# Designing a nanobody against a ChsH2 OB-fold protein

The target is a ChsH2 C-terminal OB-fold domain-containing protein from Pseudomonadota.

Target sequence, possibly one domain of the protein: MFEMTSVLPVHNAISEPWFDAINRDVLLLQRDPLTGSVQMYPRARVVGFPEREPEWIEASGRATLHSFTVVHRSVHREFSSLTPFVIALVDLEEGARMTSWIVDTPIENIRCDMALKLVFREIHSGLKMPCFVEA

Starting nanobody, numbered sequentially along the chain: QVQLVEYGGGSVQAGGYLRLSCVASGSGSLLIIMGWYRQAPGKERELVASITINGNAEYADSVKGRFTISRDNAKNTVYLQMNSLKPEDTAVYYCAALDFFNPEGLYWGQGTQVTVSS

Co-folded model of the target and the binder:
């Protein structure tokens, strides 16, 4: 069993706390405890400062749309039930940028700089992920 | 960017077993689904099994009860235990992964040959 062969902290599976929170409808971000800078990607260290560990904070769910691409056809349909869907770069209120999906929003309504709000959607059987809708 | 490397292919007689592994490397990715596809000569590539990052597995009907997919998130590795192998399981097996941050397509390995002789 893997846990018996490793004394590494389980939280070194960097994504695991992030996914655990998603199951509770919470998006975690990481913040530098010294400067307050926020980073999106789950990492072991503060970006640019390998001597410091980030702290987890909860995202408010408010964001704005930076840019997007509409995907009308997926060559990997077995991994996505959302067709067509929109891949988006979103600017979170907390100051981090993330790639996510816009769902449940008519494509004709999607505009750069629009207000977005966080939702959690099952994108594959048994897998819920953070997505965004028109606010 | 993500690279996938398959290990464990080979030749075995019918009724035998093999275990495939696929190691993912790369930074800035979140591999939310990993899986195995296979392609026999003259046939289309087909999904064999997939597993989500939270451990939910799905299987093609042709392999249910014989194949088991599992995943070690700490090592970014996915495994396929193939038991009770049949000649019709002969194919090139490809590892595939979906990155939540780049979901437009799957990452693919180069493939590993599995040959089951009667």
């Amino acid at each position: 069993m893997f846990e018996m062969t490793s004394v590494l902290p389980v939280h070194n599976a960097i994504s695991e706390p992030w996914f655990d929170a998603i199951n509770r409808d919470v998006l975690l971000l990481q913040r530098d405890p010294l400067t307050g800078s926020v980073q999106m990607y789950p990492r072991a260290r503060v970006v640019g400062f390998p001597e410091r560990e980030p702290e987890w904070i909860e995202a408010s769910g408010r964001a704005t749309l930076h840019s997007f691409t509409v995907v009308h056809r997926s060559v990997h349909r077995e991994f996505s039930s959302l067709t067509p869907f929109v891949i988006a770069l979103v600017d979170l209120e907390e100051g981090a940028r993330m790639t996510s999906w816009i769902v449940d929003t008519p494509i004709e309504n999607i505009r750069c700089d629009m207000a977005l709000k966080l939702v959690f959607r099952e994108i594959h059987s048994g897998l819920k992920m953070p997505c965004f809708v028109e606010a | 960017q993500v690279q996938l490397v398959e290990y464990g292919g080979g030749s075995v007689q019918a009724g035998g077993y093999l275990r495939l592994s696929c190691v993912a490397s790369g930074s800035g990715s979140l591999l939310i689904i990993m899986g195995w596809y296979r392609q026999a000569p003259g046939k289309e590539r087909e999904l064999v099994a997939s597993i989500t990052i939270n451990g939910n597995a799905e299987y093609a009907d042709s392999v249910k009860g014989r194949f088991t997919i599992s995943r070690d998130n700490a090592k970014n590795t996915v495994y396929l235990q193939m038991n009770s192998l049949k000649p019709e399981d002969t194919a090139v097996y490809y590892c595939a992964a979906l990155d939540f941050f780049n979901p437009e397509g799957l990452y693919w390995g180069q493939g590993t040959q599995v040959t089951v002789s009667s």

All structures and changes in binding described here come from computation, not from experiment.

## CDR3 and its neighbouring loops

What happens with glycine in place of the nanobody's Asn56, in CDR2, and alanine in place of Leu106, in CDR3? The modelled interface deteriorates, so the starting design remains the best design so far. Asn56 hydrogen bonds to the backbone of target Gly126, whereas glycine makes no lasting contact. Leu106 lies against target His76 and Phe79, but the shorter alanine reaches only His76. The pose shifts too, costing contacts with target Phe19, Ile87 and Met129. Either mutation could be responsible.

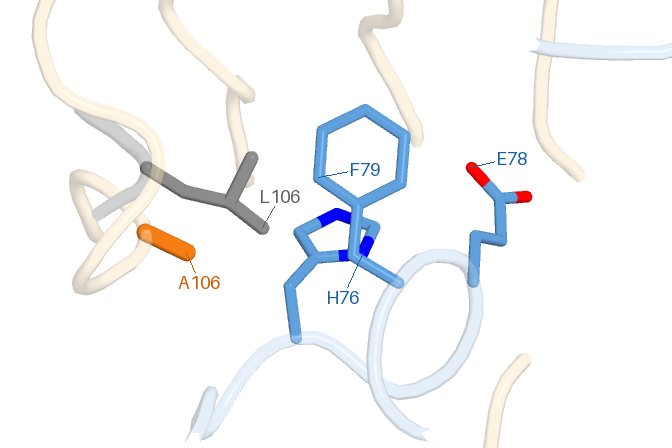
Alanine in place of Leu106 near target His76, Glu78 and Phe79, with the old side chain gray, the new one orange and the target's residues blue. Only one of the repeated predictions is pictured each time, with dashes for its possible hydrogen bonds; some don't hold up in repeat predictions, and the text doesn't count them.

How does the nanobody fare with tyrosine in place of Ile32 in CDR1, methionine in place of Thr52 in CDR2, and phenylalanine and alanine in place of Pro103 and Leu106 in CDR3? It is far inferior by the score and cannot be placed reliably on the target. In the starting design, Ile32 meets target Leu127 and Met129, Thr52 meets His124 and Leu127, and Pro103 meets Ile87 and Trp101. Enlarging all three while trimming Leu106 may spoil the fit.

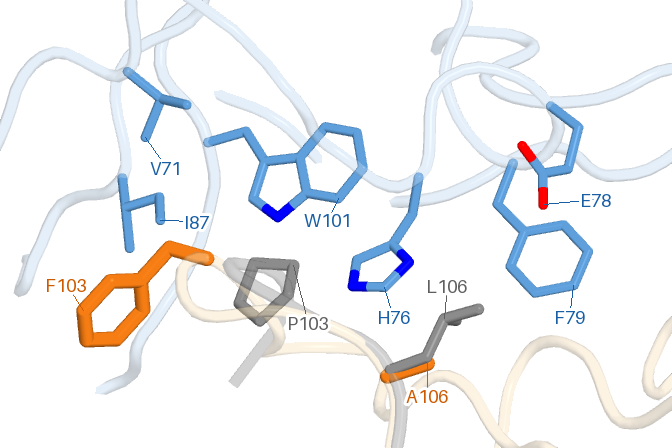
Phenylalanine and alanine in place of Pro103 and Leu106, overlaid on the earlier pose near target His76, Phe79, Ile87 and Trp101.

What about valine in place of Ile32, with methionine, tyrosine and serine in place of CDR3's Leu98, Phe101 and Pro103? The modelled interface deteriorates sharply, leaving no dependable pose. Before the change, Leu98 rests on target Phe79, and Phe101 on target Tyr41 and Thr99. These mutations look modest, but together they alter four nonpolar side chains that touch the target, and their effects cannot be separated.

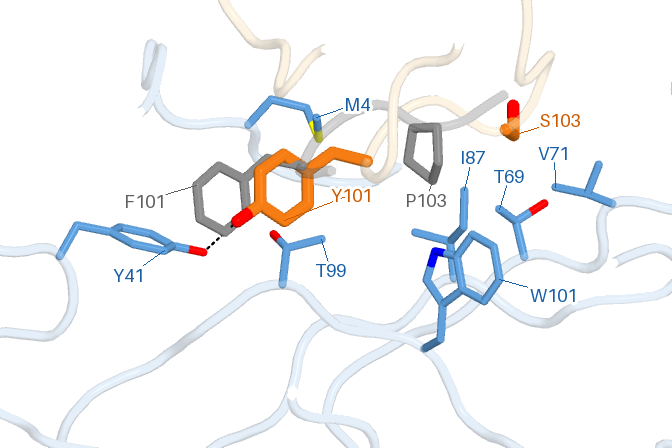
Tyrosine and serine in place of Phe101 and Pro103, with target Tyr41, Ile87, Thr99 and Trp101.

What follows from glycine in place of Leu30 in CDR1, tyrosine in place of Ser50 in CDR2, and isoleucine and alanine in place of Phe101 and Gly105 in CDR3? This design is far inferior by the score, and its placement is uncertain. Glycine has no side chain to replace Leu30's contact with target Trp18 and Phe19, while tyrosine may crowd the spot where Ser50 meets target Phe79. Gly105 only grazes target His76 to begin with.

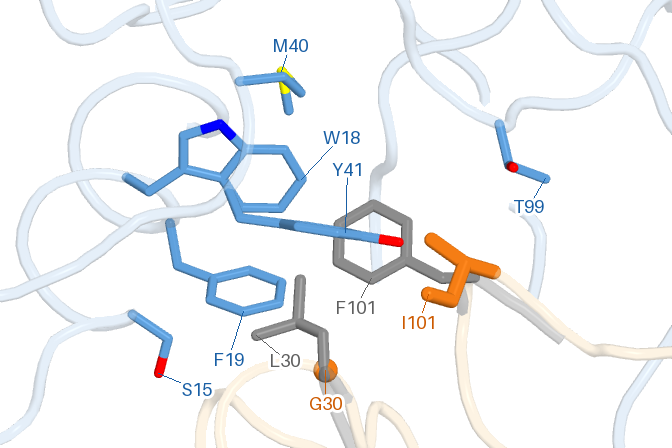
Isoleucine and glycine in place of Phe101 and Leu30, overlaid on the earlier pose near target Trp18, Phe19, Tyr41 and Thr99.

And glutamine in place of Ile32, with isoleucine, valine and tyrosine in place of CDR3's Leu98, Phe100 and Glu104? By the score the result is again far inferior, with no trustworthy structure to inspect. The original Phe100 sits among target Trp101, Ile123 and Met129, and Glu104 lies along target Ile87. Shrinking Phe100 while making position 32 polar plausibly leaves the hydrophobic surface around target Met129 poorly covered.

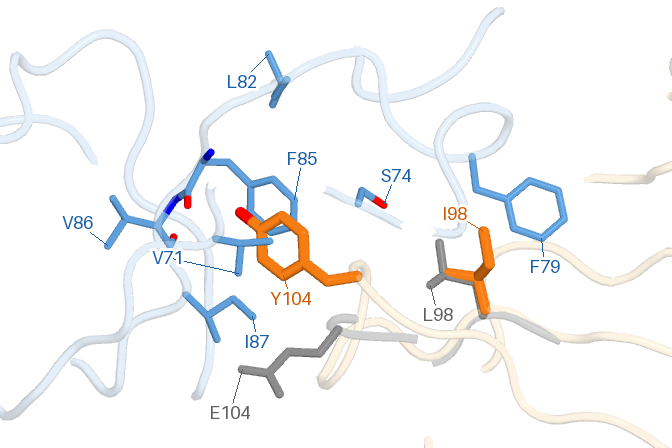
Tyrosine and isoleucine in place of Glu104 and Leu98, overlaid on the earlier pose near target Val71, Phe79 and Ile87.

What comes of glycine in place of Ile33 in CDR1, serine in place of Asn54 in CDR2, and methionine and tryptophan in place of Phe101 and Glu104? The modelled interface deteriorates greatly, and no clear pose emerges. Ile33 bridges target Phe79 and His124, a job glycine is unlikely to do, and Asn54 hydrogen bonds to the backbone of target Gly126. These contacts are at risk, though the CDR3 mutations could matter as much.

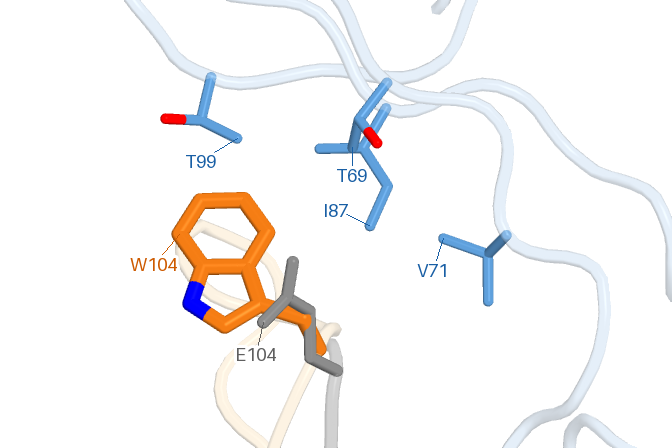
Tryptophan in place of Glu104, with target Thr69, Val71, Ile87 and Thr99.

How does the target receive two new charges, arginine in place of Thr52 and glutamate in place of Phe101? The design is far inferior by the score and lacks a reliable pose. Thr52 normally adjoins target His124 and Leu127, and Phe101 adjoins target Tyr41. Burying a charge without a partner is costly, which may matter at either site. No mutation has yet been carried forward.

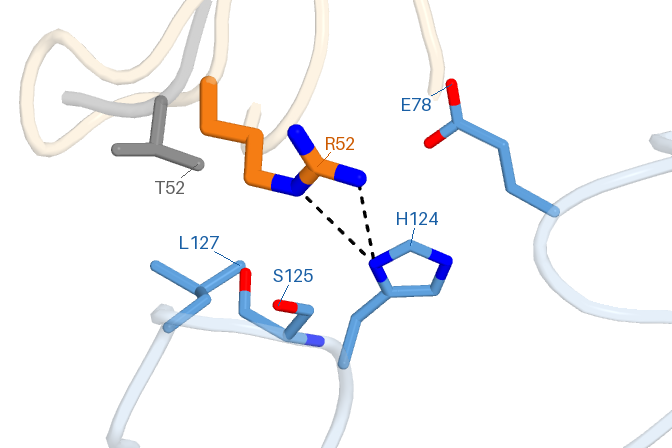
Arginine in place of Thr52, with target Glu78, His124, Ser125 and Leu127.

## Around target Gly126 and Tyr41

What is the effect of tyrosine in place of Asn54 and serine in place of Gly105? The modelled interface improves, and both mutations enter the best design so far. Position 54 gives up its hydrogen bond to target Gly126, but tyrosine reaches target Phe19, Asn23 and Leu127 and bonds to the backbone of Lys128. Position 105 merely trades a faint touch on target His76 for one on Val75. The broad ring offers a plausible explanation, although neither mutation is tested alone.

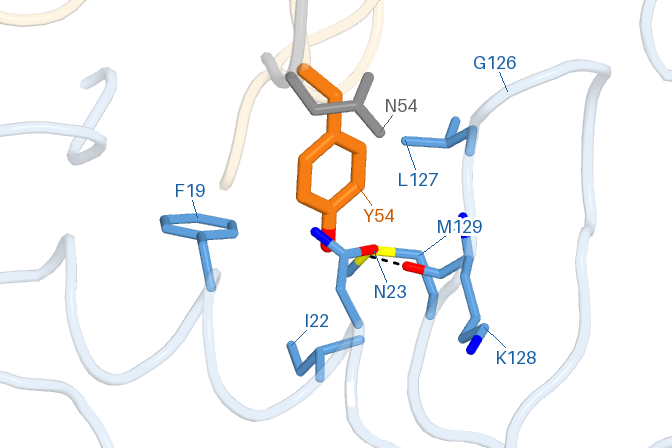
Tyrosine in place of Asn54, with target Phe19, Asn23, Gly126, Leu127 and Lys128.

What does arginine in place of Phe101 do? It is superior by the score, and it is kept. Arginine retains the contact with target Tyr41, loses Thr99 and brings a positive charge close to target Arg43, so its own contacts do not explain the gain. The accompanying shift in pose might: binder Leu30 gains target Pro42, Ile32 gains Phe19, and Tyr54 gains Met129. Against that, binder Phe100 loses target Ile123 and a backbone hydrogen bond to Trp101.

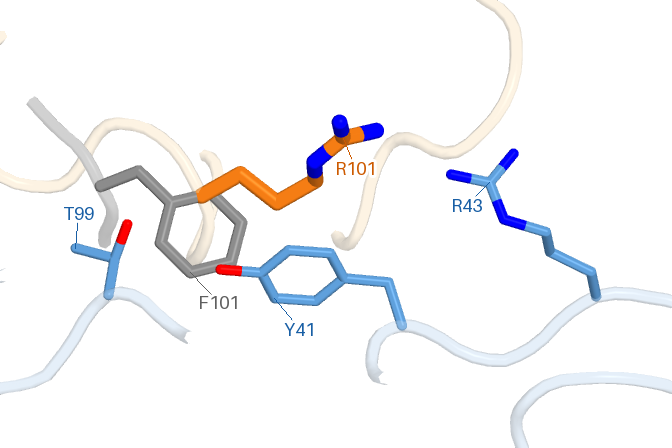
Arginine in place of Phe101, with target Tyr41, Arg43 and Thr99.

How do phenylalanine in place of Ser50 and leucine in place of Asn56 compare? The modelled interface deteriorates severely, and the nanobody adopts a different pose. Phenylalanine keeps serine's contact with target Phe79 and adds Leu82, while position 56 moves from target Gly126 to His124. The two nonpolar side chains find partners, but perhaps only by displacing the rest of the nanobody.

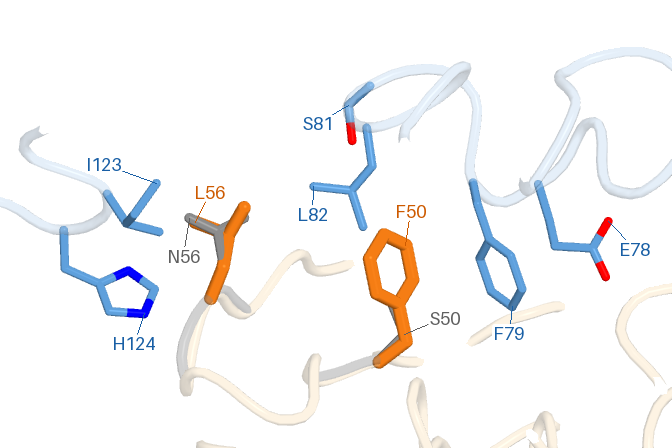
Leucine and phenylalanine in place of Asn56 and Ser50 near target Phe79, Leu82 and His124, with the old binder overlaid on the new pose.

What about tyrosine in place of Ser29, in CDR1? That design is inferior by the score. Serine has no stable partner on the target, and tyrosine only brushes target Leu8. Meanwhile the pose shifts, separating binder Leu30 from target Pro42 and binder Phe100 from target Tyr41. The added bulk seems to disturb more than it contributes.

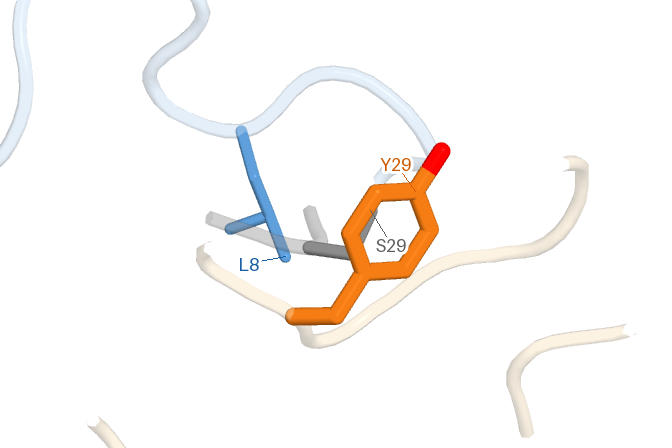
Tyrosine in place of Ser29 near target Leu8, with the old binder overlaid on the new pose.

What results from threonine in place of Ser29, histidine in place of CDR2's Glu58, and tyrosine in place of both Leu98 and Arg101? The modelled interface deteriorates heavily, and the pose becomes uncertain. Beforehand, only Arg101 makes a substantial contact, with target Tyr41, while Glu58 skims target His124 and Ser125 and Leu98 skims Phe79. A light contact need not mean there is room for a ring, but the cause is unresolved. The best design so far still carries Tyr54, Arg101 and Ser105.

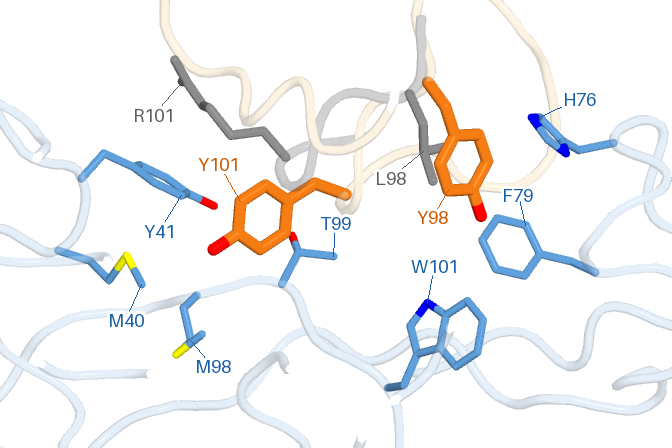
Tyrosines in place of Arg101 and Leu98, with target Tyr41, His76, Phe79 and Thr99.

## The target's strands and the Ser125 turn

What changes with leucine in place of Pro103? The modelled interface improves, and leucine is carried forward. Both side chains meet target Ile87 and Trp101, but leucine touches Ser100 where proline touches Thr99. Its longer, flexible aliphatic chain may fit this largely nonpolar surface more closely. As the pose shifts, binder Ile33 reaches target Glu78, and binder Thr52 and Tyr54 hydrogen bond to the target backbone at Gly126 and Lys128. Binder Tyr37 and Ser50 lose target Phe79, and binder Leu47 loses Glu78.

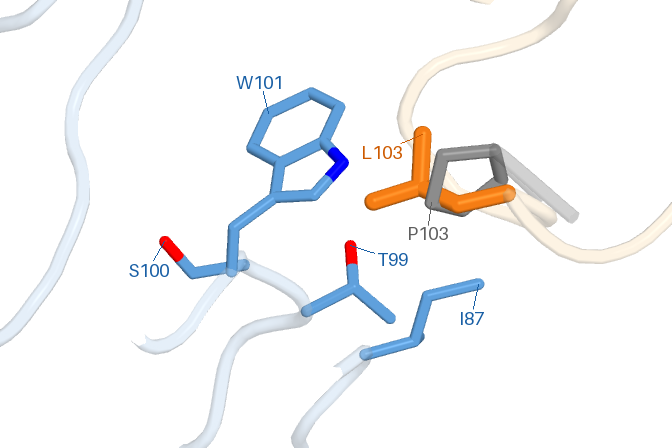
Leucine in place of Pro103, with target Ile87, Thr99, Ser100 and Trp101.

What does glycine in place of Asn56 do on its own? The design is about level by the score, and asparagine stays. Position 56 loses its contact with target Gly126, binder Thr52 loses its bond there, and binder Ile33 and Tyr37 lose interactions with target Glu78. In apparent compensation, binder Tyr37 and Leu106 gain target Phe79, and Leu47 gains Glu78. This suggests that shortening Leu106 is the costlier half of the first pair of mutations, though the surrounding sequence now differs.

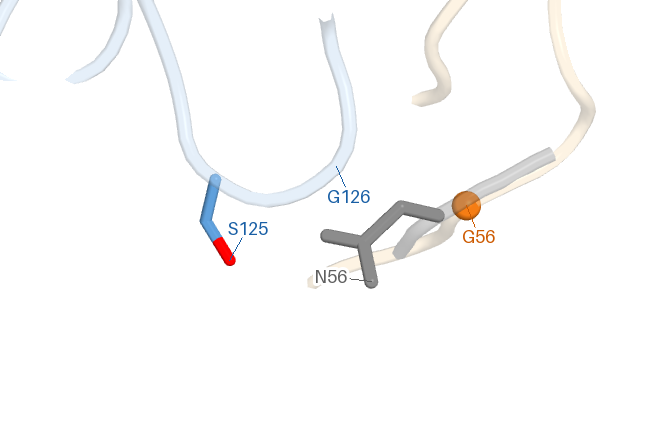
Glycine in place of Asn56, with target Ser125 and Gly126.

How does methionine in place of Leu30 work alongside asparagine, leucine and proline in place of CDR2's Thr52, Tyr54 and Ala57? The combination is superior by the score, and all four are kept. Methionine preserves leucine's contacts with target Trp18, Phe19, Tyr41 and Pro42. Asn52 stays against target Leu127 and exchanges threonine's bond to Gly126 for hydrogen bonds to His124 and the backbone of Ser125, a role suited to an amide that can both donate and accept.

Of tyrosine's partners, Leu54 keeps only target Leu127, and Pro57 adds a glancing contact with target Ser125. The shifted pose brings the framework's Tyr37 to target Val75 and Phe79 and its Leu47 to Glu78, while binder Ile32 and Ile33 leave target Leu127. No single mutation can claim the gain.

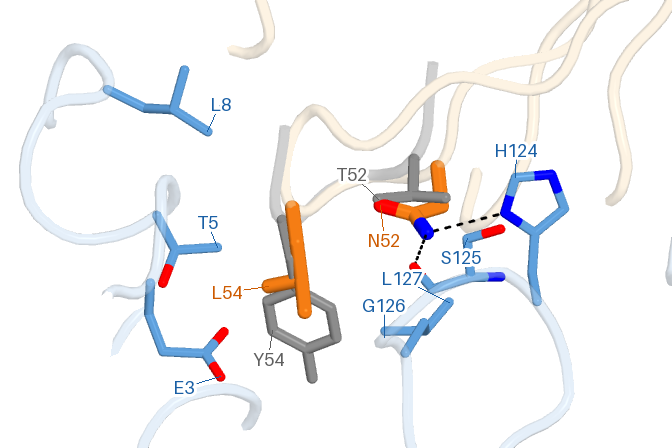
Leucine and asparagine in place of Tyr54 and Thr52, with target His124, Ser125, Gly126 and Leu127.

What happens with threonine in place of Ile32? The modelled interface deteriorates, so isoleucine remains. Threonine touches the same target residues, Phe19 and Met129, but a smaller side chain with a hydroxyl probably suits these hydrophobic partners less well. Farther away, binder Tyr37 loses its hydrogen bond to the backbone of target Val75, and binder Leu47 parts from target Phe79.

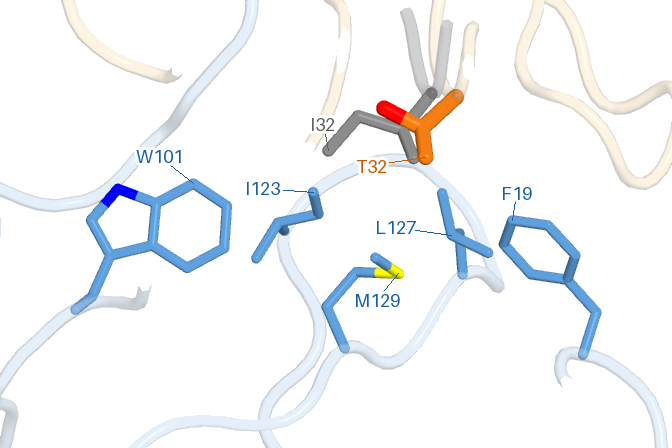
Threonine in place of Ile32, with target Phe19, Leu127 and Met129.

## The whole interface

The best design overall carries Met30, Asn52, Leu54, Pro57, Arg101, Leu103 and Ser105. It is far superior to the starting design by the score, and its interface is predicted with confidence.

Its sequence: QVQLVEYGGGSVQAGGYLRLSCVASGSGSMLIIMGWYRQAPGKERELVASINILGNPEYADSVKGRFTISRDNAKNTVYLQMNSLKPEDTAVYYCAALDFRNLESLYWGQGTQVTVSS

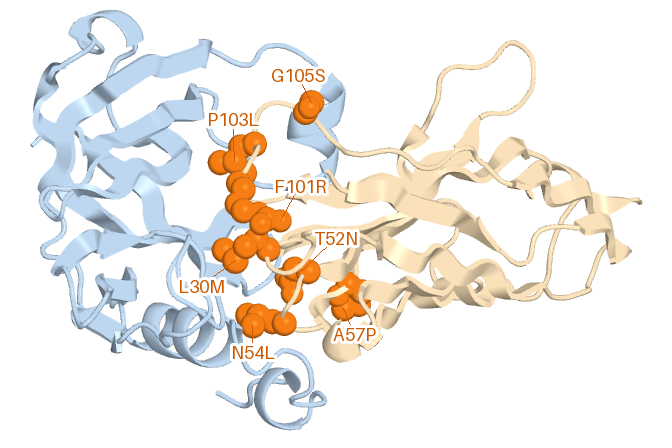
The whole final complex, with the target pale blue, the binder pale orange and the side chains that differ from the start as orange spheres.

The predictions favor a binder that covers the target's hydrophobic patches with well-sized nonpolar side chains. That means leucine or methionine at position 30 for target Trp18 and Phe19, isoleucine at 32 for Phe19 and Met129, and leucine at 103 for Ile87 and Trp101. Binder Phe100 sits among target Trp18, Tyr41, Met98, Trp101 and Met129, while binder Ile33, Tyr37, Leu47, Leu98 and Leu106 surround target Phe79. Single mutations directly support Ile32, Leu103 and Arg101, the last despite its closeness to target Arg43.

Around target His124 and Ser125, the predictions favor hydrogen-bonding side chains, supplied by binder Ser50, Asn52, Asn56 and Glu58, although Asn56 appears dispensable where tested alone. Binder Glu104 adds hydrogen bonds to target Thr69 and His76. The models argue against a polar threonine at position 32, a bulky ring at 29, and large nonpolar residues at 50 and 56 together. With less certainty, they also discourage shortening Leu106 or replacing several of the hydrophobic contact residues at once.